Nanobody design against a Microvirga DUF6894 family protein

The target was a DUF6894 family protein from Microvirga, possibly a single domain of it: MPQYNFVICNSRGRAKYPRSFDLPDIEAARHAALKIARVFTEVVPFWRGLPPEQKSDFVVEIVDEAGETTLTVPFRDVDELKP

The starting nanobody, numbered sequentially rather than by an antibody scheme, was: QVQLQESGGGLEQPGGSLRLSCATSGVTGRILEIGWYRQAPGKQRELVATFIGDDLIWYADFVEGRFTISRDNAKNTVYLQMNGLRPEDTAVYYCHAAIYDSRLGGYFDYWGQGTQVTVSS

Computed backbone of the complex, before any changes:
Amino acid sequence: MPQYNFVICNSRGRAKYPRSFDLPDIEAARHAALKIARVFTEVVPFWRGLPPEQKSDFVVEIVDEAGETTLTVPFRDVDELKP
Amino acid sequence: QVQLQESGGGLEQPGGSLRLSCATSGVTGRILEIGWYRQAPGKQRELVATFIGDDLIWYADFVEGRFTISRDNAKNTVYLQMNGLRPEDTAVYYCHAAIYDSRLGGYFDYWGQGTQVTVSS
């Protein structure tokens, strides 16, 4: 299975998710990225305390084994996840 | 009572290194975030690097790989290793923690008094 890494970032900073994931394809990686974003927005005090203009540019970058960003998933797409 | 005490600031030349330390005491709640902010004269305080939970680390983009945050839980201390210092890194560096208080159902922010870092131009 392909290995993916995940980076939470915006125009000012970034956090590399500490674990690599073996996932069957990019669609599975996108779903994982959405789950990562949802948890971040729900529990991280630093993010919750930002002014609105600093929240709107958050994304999750999906990075393959070669170090290439294969997909960028905006935090706003979290609404696609079922409750 | 939660206390955060910074040390390790000082004067350096461009390209130099400093290691900042933040000793924590009096923590009875869960630490949700702990890390470093900085404030240069005439500028707003800005996040440099922070732990989020156990193992996620956020770095500001201006760090550009030059700084590394770490911690030693046995010593209740968080560190910022600062390499490749530049004049624009001149600021007061503050330790910050967000700590959960179960009685109030939320987190509270705690700040150290700051340590000055000066990089000559």

Nothing was tested at the bench, so all structures and effects on binding are computed predictions.

The first variant combined E33L, L56A and Y107L, and it merited a look because it was predicted to impair binding severely. In the starting design, which served as the reference, E33 in CDR1 lay against target P45 and F46 and hydrogen bonded to the F46 backbone. L56 in CDR2 touched target A15, Y17 and F40, and Y107 in CDR3 rested on P45. The variant could not be placed reliably on the target. Leucine cannot make the side-chain hydrogen bond and alanine offers little hydrophobic surface, but no single mutation could be blamed.

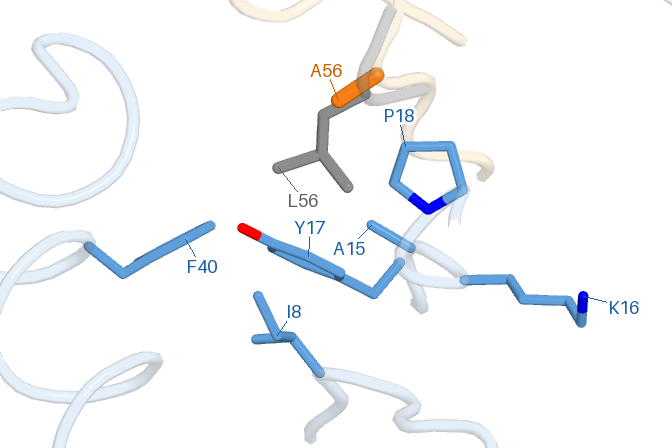
L56A near target A15, Y17 and F40, with the variant overlaid on the earlier pose and the old side chain gray, the new one orange and target residues blue. In every panel, a dashed line is a polar contact in that particular model; the text goes by what most predictions agree on, which may be fewer bonds.

E33D, D55E and L56F rendered the binder far less potent in the prediction. In the reference, CDR2 residue D55 touched target P18 and formed a salt bridge with target R19. The mutations preserved charge and hydrophobic character, yet no dependable pose emerged. Shortening one acid, lengthening another and replacing leucine with a rigid ring may have upset the fit.

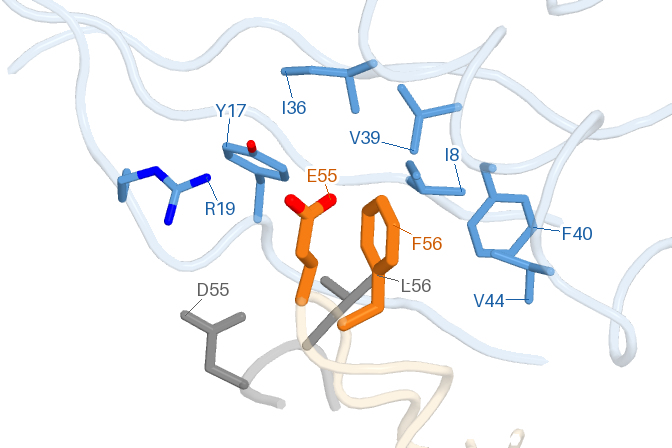
L56F and D55E with target Y17, R19, F40 and neighboring residues.

Introducing Y59N and G105R into the binder raised its predicted affinity, and this variant became the reference. Position 59 in CDR2 hydrogen bonded to target R14 both before and after, through backbone atoms that tyrosine and asparagine share. Position 105 in CDR3 had no lasting contact as either glycine or arginine. The contacts did not account for the gain.

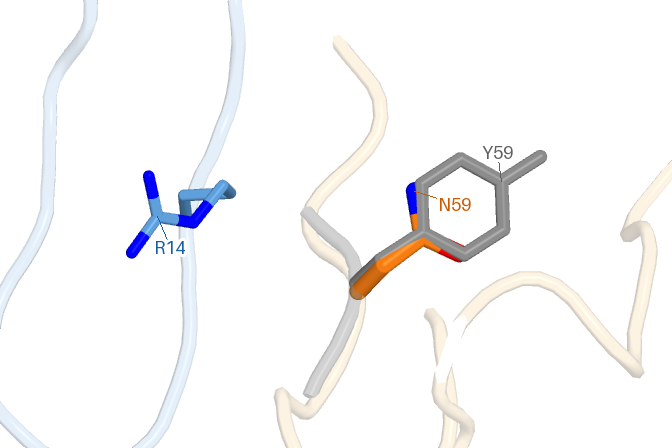
Y59N beside target R14.

The predicted effect of E33T, N59Y and R105G on binding was strongly detrimental, so the reference stayed. The last two mutations restored the original residues, making this simply the starting design with E33T. The start had a defined pose and this variant did not, which pointed to the threonine. Its short, branched side chain may have been unable to reach target P45 and F46 as glutamate had.

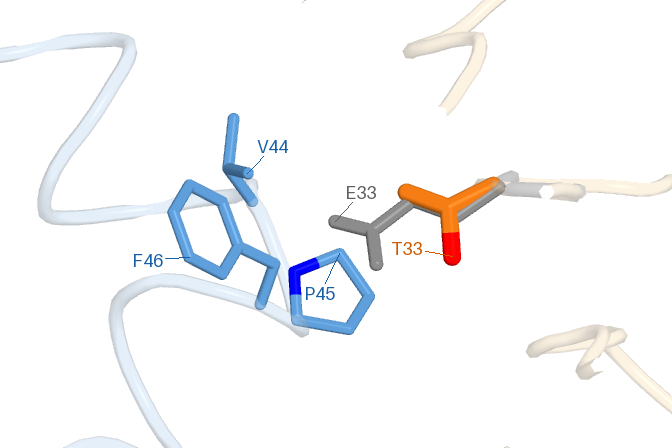
E33T near target V44, P45 and F46, with the variant superimposed on the earlier pose.

The variant with E33Q, N59Y and F108Y was built from the reference and was predicted to be the stronger binder. It became the new reference, retaining R105. Q33 still lay against target F46 but gave up the P45 packing and the hydrogen bond, so that bond was evidently dispensable. Y59 kept the backbone link to target R14, and CDR3 position 108 made no consistent contact before or after. Glutamine keeps glutamate's length without its charge, which may have suited the nonpolar F46 ring, although the mutation was not tested alone.

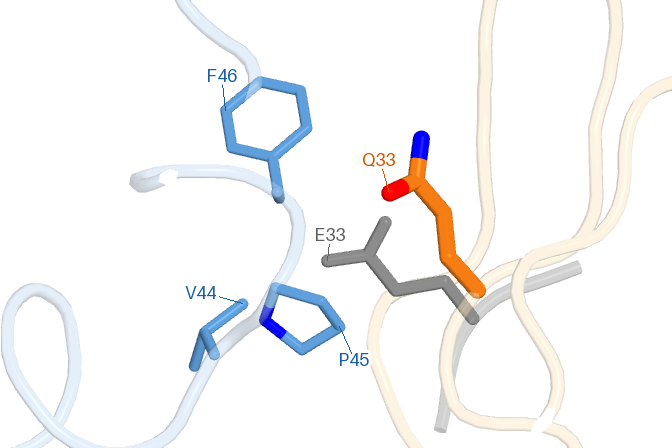
E33Q next to target V44, P45 and F46.

Q33F, I57K and Y59W probably impaired binding greatly, according to the model. In the reference, Q33 touched target F46, I57 in CDR2 grazed target R14, A15 and K16, and Y59 bonded to the R14 backbone. The variant had no reliable pose and was dropped. Phenylalanine may have crowded F46, and the new lysine would have brought positive charge near the target's already positive R14 and K16.

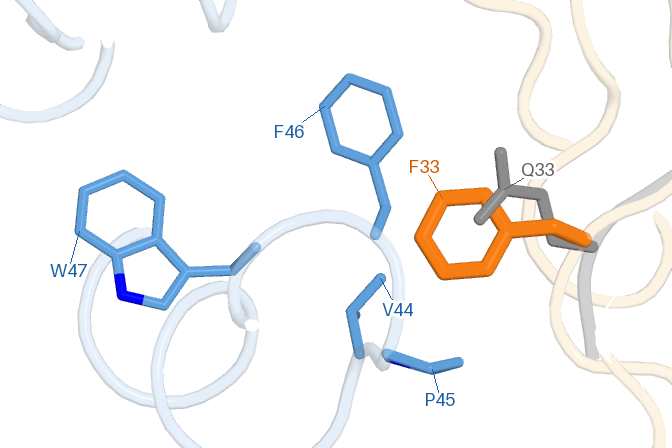
Q33F near target P45, F46 and W47, with the variant placed on the earlier pose.

The pairing of L32W and L56D merited a look because it was predicted to weaken binding sharply. L32 in CDR1 had rested on target P45, and L56 on target A15 and F40. The model settled on no convincing complex. Aspartate would be costly to bury against those nonpolar side chains, and tryptophan may have been too bulky beside the proline. Either could have caused the loss.

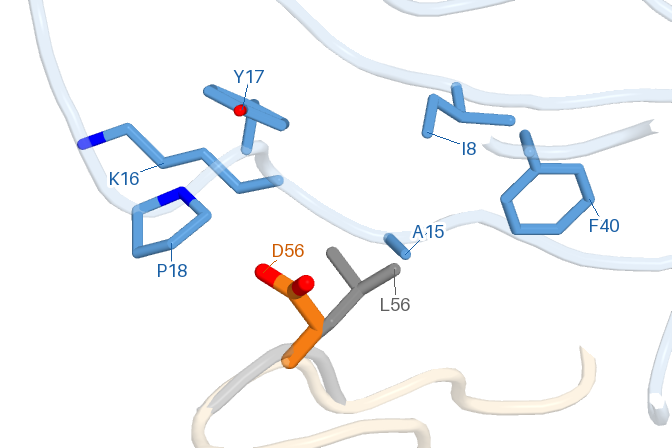
L56D among target A15, Y17, P18 and F40, with the variant aligned to the earlier pose.

I52M, L56R and Y107K rendered the binder less potent by prediction, and the reference was unchanged. In CDR2, I52 had packed against target F40, V44 and F46, while M52 kept both phenylalanines and exchanged V44 for A15. R56 left the leucine's place at A15 and F40 and only brushed target V39 and V44. Position 107 went from faint contact with target V43 and R48 to faint contact with G49. The binder's Q33 also stopped packing on F46, and D55 on P18. The charged arginine seemed a poor match for the hydrophobic patch, and methionine may have partly filled the space it left.

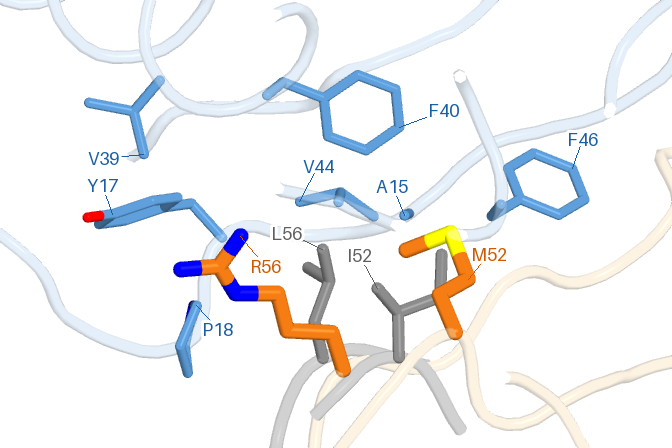
I52M and L56R with target A15, V39, F40, V44 and F46.

Introducing G53S, D54E and A98K raised the binder's predicted affinity, and all three were carried into a new reference. CDR2 positions 53 and 54 had no persistent target contact in either form. CDR3 position 98 only skimmed target P45, whether alanine or lysine, and the binder's I52 lost its packing against target V44. These contacts offered no explanation. Replacing a flexible glycine might have steadied the loop carrying I52 and L56, but that was not shown.

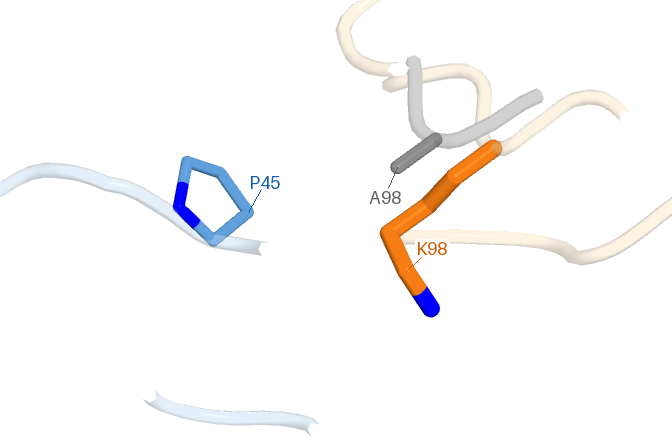
A98K beside target P45.

The computed effect of T50V, I57F and Y59S, all in CDR2, was highly detrimental. V50 lost the light touch that threonine had made on target F46. The binder's F57 grazed target R14, A15 and K16 just as isoleucine had, and S59 preserved the backbone hydrogen bond. Elsewhere, the binder's I52 regained V44, while its framework residue L47 came off F46. Poorer coverage of F46 may have contributed, but these modest shifts did not fully explain so large a drop.

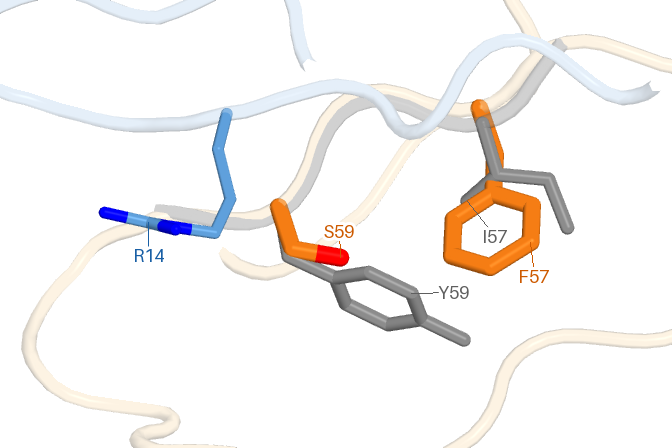
Y59S and I57F near target R14.

The variant carrying T50H, L56Y and I57F was made from the same reference and was predicted to be by far the weaker binder. It had no trustworthy pose. Each mutation put a ring in place of a smaller side chain: position 50 at the edge of target F46, position 56 against A15 and F40, and position 57 along the R14 to K16 strand. Crowding was a plausible cause.

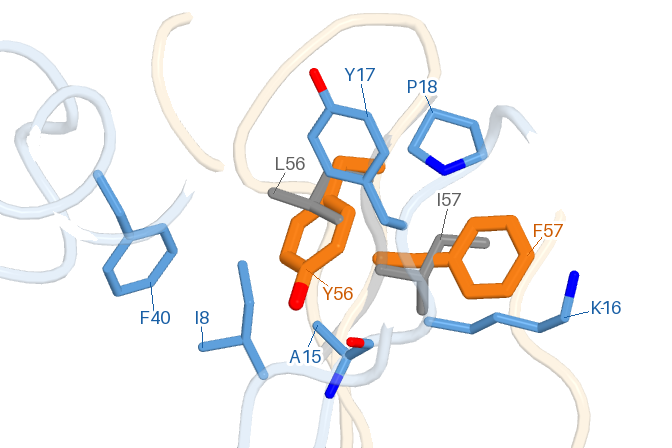
L56Y and I57F near target A15, K16, Y17 and F40, with the variant overlaid on the earlier pose.

I52V, D55M and L56A probably reduced binding a great deal, as modelled. V52 lost target F40, kept F46 and picked up V44 and W47. M55 moved from target P18 to V39 and F40, while A56 was left barely reaching A15, K16 and F40. The binder's W58, a CDR2 residue, gained target W47 but lost target I8. Trimming two hydrophobic side chains appeared to have rearranged the loop's fit, and the new contacts did not compensate.

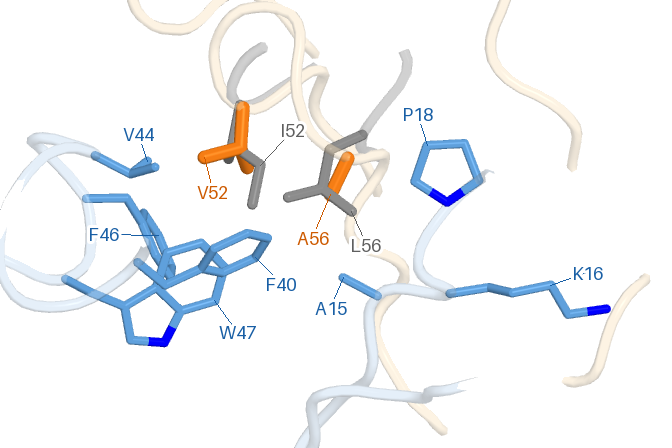
I52V and L56A with target A15, F40, V44, F46 and W47.

The CDR1 pair Q33T and I34L merited a look because it was predicted to impair binding. Q33 touched target F46 only lightly in this reference, and T33 no longer held that contact. Position 34 stayed clear of the target as either residue. The result agreed with the earlier E33T variant in suggesting that threonine was too short here, though I34L could also have contributed.

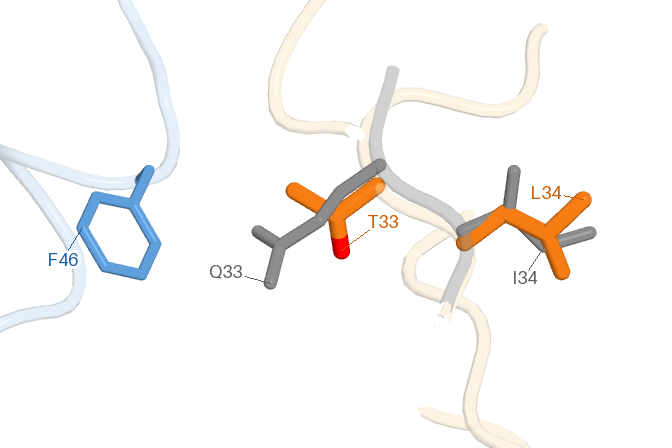
Q33T and I34L near target F46.

L56Y, W58F and Y107S rendered the binder much less potent in the model, with no well-defined pose. The binder's W58 had been its most extensively packed residue, touching target I8, C9, N10, G13, R14 and A15 in the strands, along with target F46 and F58. Phenylalanine may have been too small to span that site. However, L56Y altered the neighboring contact with A15 and F40 and had already appeared in a much weaker variant. Y107 had only brushed target P45 and R48.

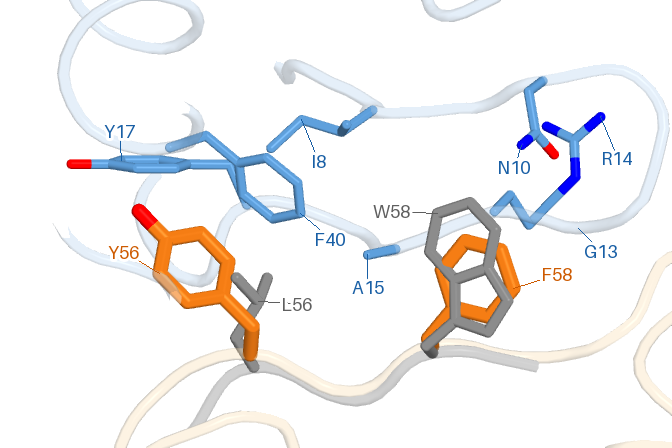
W58F and L56Y with target I8, N10, R14, A15 and F40.

Introducing I52S and W58N lowered the predicted affinity steeply. I52 had covered target F40 and F46, and W58 had joined F46 to the target's strands. Neither small polar replacement kept a steady contact, and the binder adopted a different pose. This suggested that the two hydrophobic side chains, taken together, anchored the original orientation.

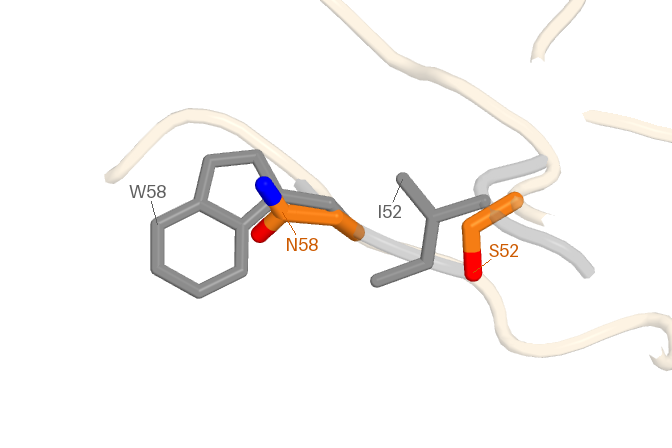
W58N and I52S, with the old binder superimposed on the new pose and no target residue near enough to draw.

The predicted effect of L32A, I34L and K98A on binding was about neutral, and the reference was retained. A32 still packed against target P45, position 34 remained out of contact, and A98 lost the lysine's marginal touch on P45. The binder's Y107 now packed on that proline, perhaps making up the difference. The result hinted that K98 had not been essential to the earlier gain and that I34L was tolerable.

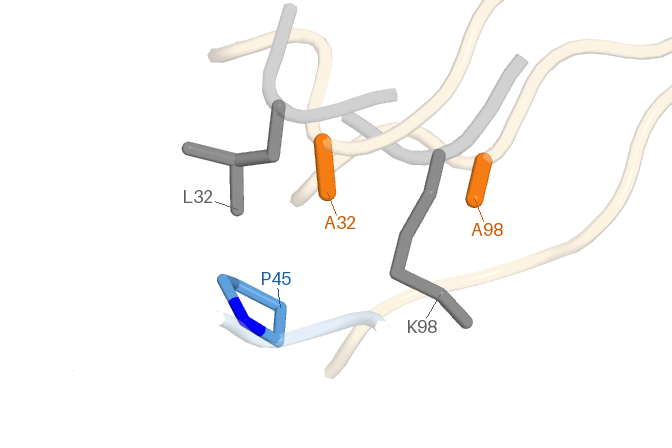
L32A and K98A around target P45.

The best design overall was the reference established by G53S, D54E and A98K, which also carried E33Q, G105R and F108Y. It was predicted to bind far better than the start, with a confidently modelled interface. Its mutations all lay outside the main contacts, so the reason for the gain remained uncertain.

Its sequence was: QVQLQESGGGLEQPGGSLRLSCATSGVTGRILQIGWYRQAPGKQRELVATFISEDLIWYADFVEGRFTISRDNAKNTVYLQMNGLRPEDTAVYYCHAKIYDSRLRGYYDYWGQGTQVTVSS

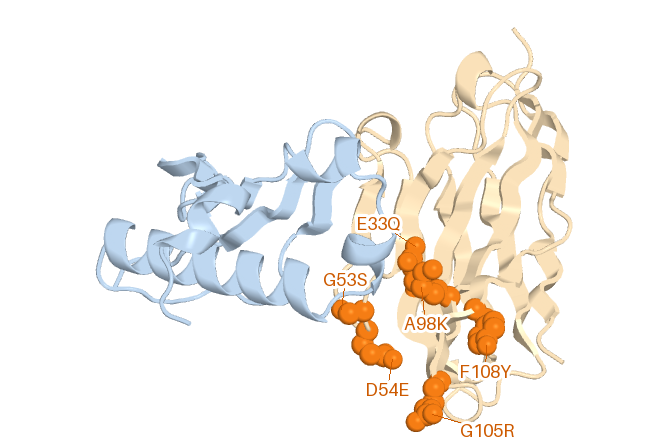
The whole final complex, with the target pale blue, the binder pale orange and side chains that differ from the start as orange spheres.

The predictions favored a binder with a hydrophobic CDR2 bridging the target's strands and its helical residues F40 and F46. That meant a large aromatic at W58, and medium aliphatic side chains at I52, against F40 and F46, and at L56, against A15 and F40. Around these, the binder's L47 covered F46, D55 lay on P18, and leucine or alanine at position 32 met P45. Position 59 bonded to target R14 through its backbone. Framework residue D61, never varied, bonded to the R12 backbone, packed against R12 and G13, and supplied a negative charge for a salt bridge with R14.

The predictions also favored a long polar side chain at binder position 33, with glutamine in the best design, over shorter or hydrophobic ones. They argued against shrinking I52 or W58, against charged, aromatic or very small replacements for L56, and against changing T50 or I57. Most of these mutations were tried only in combination, so the case for preserving the CDR2 core as a whole was firmer than the verdict on any one substitution.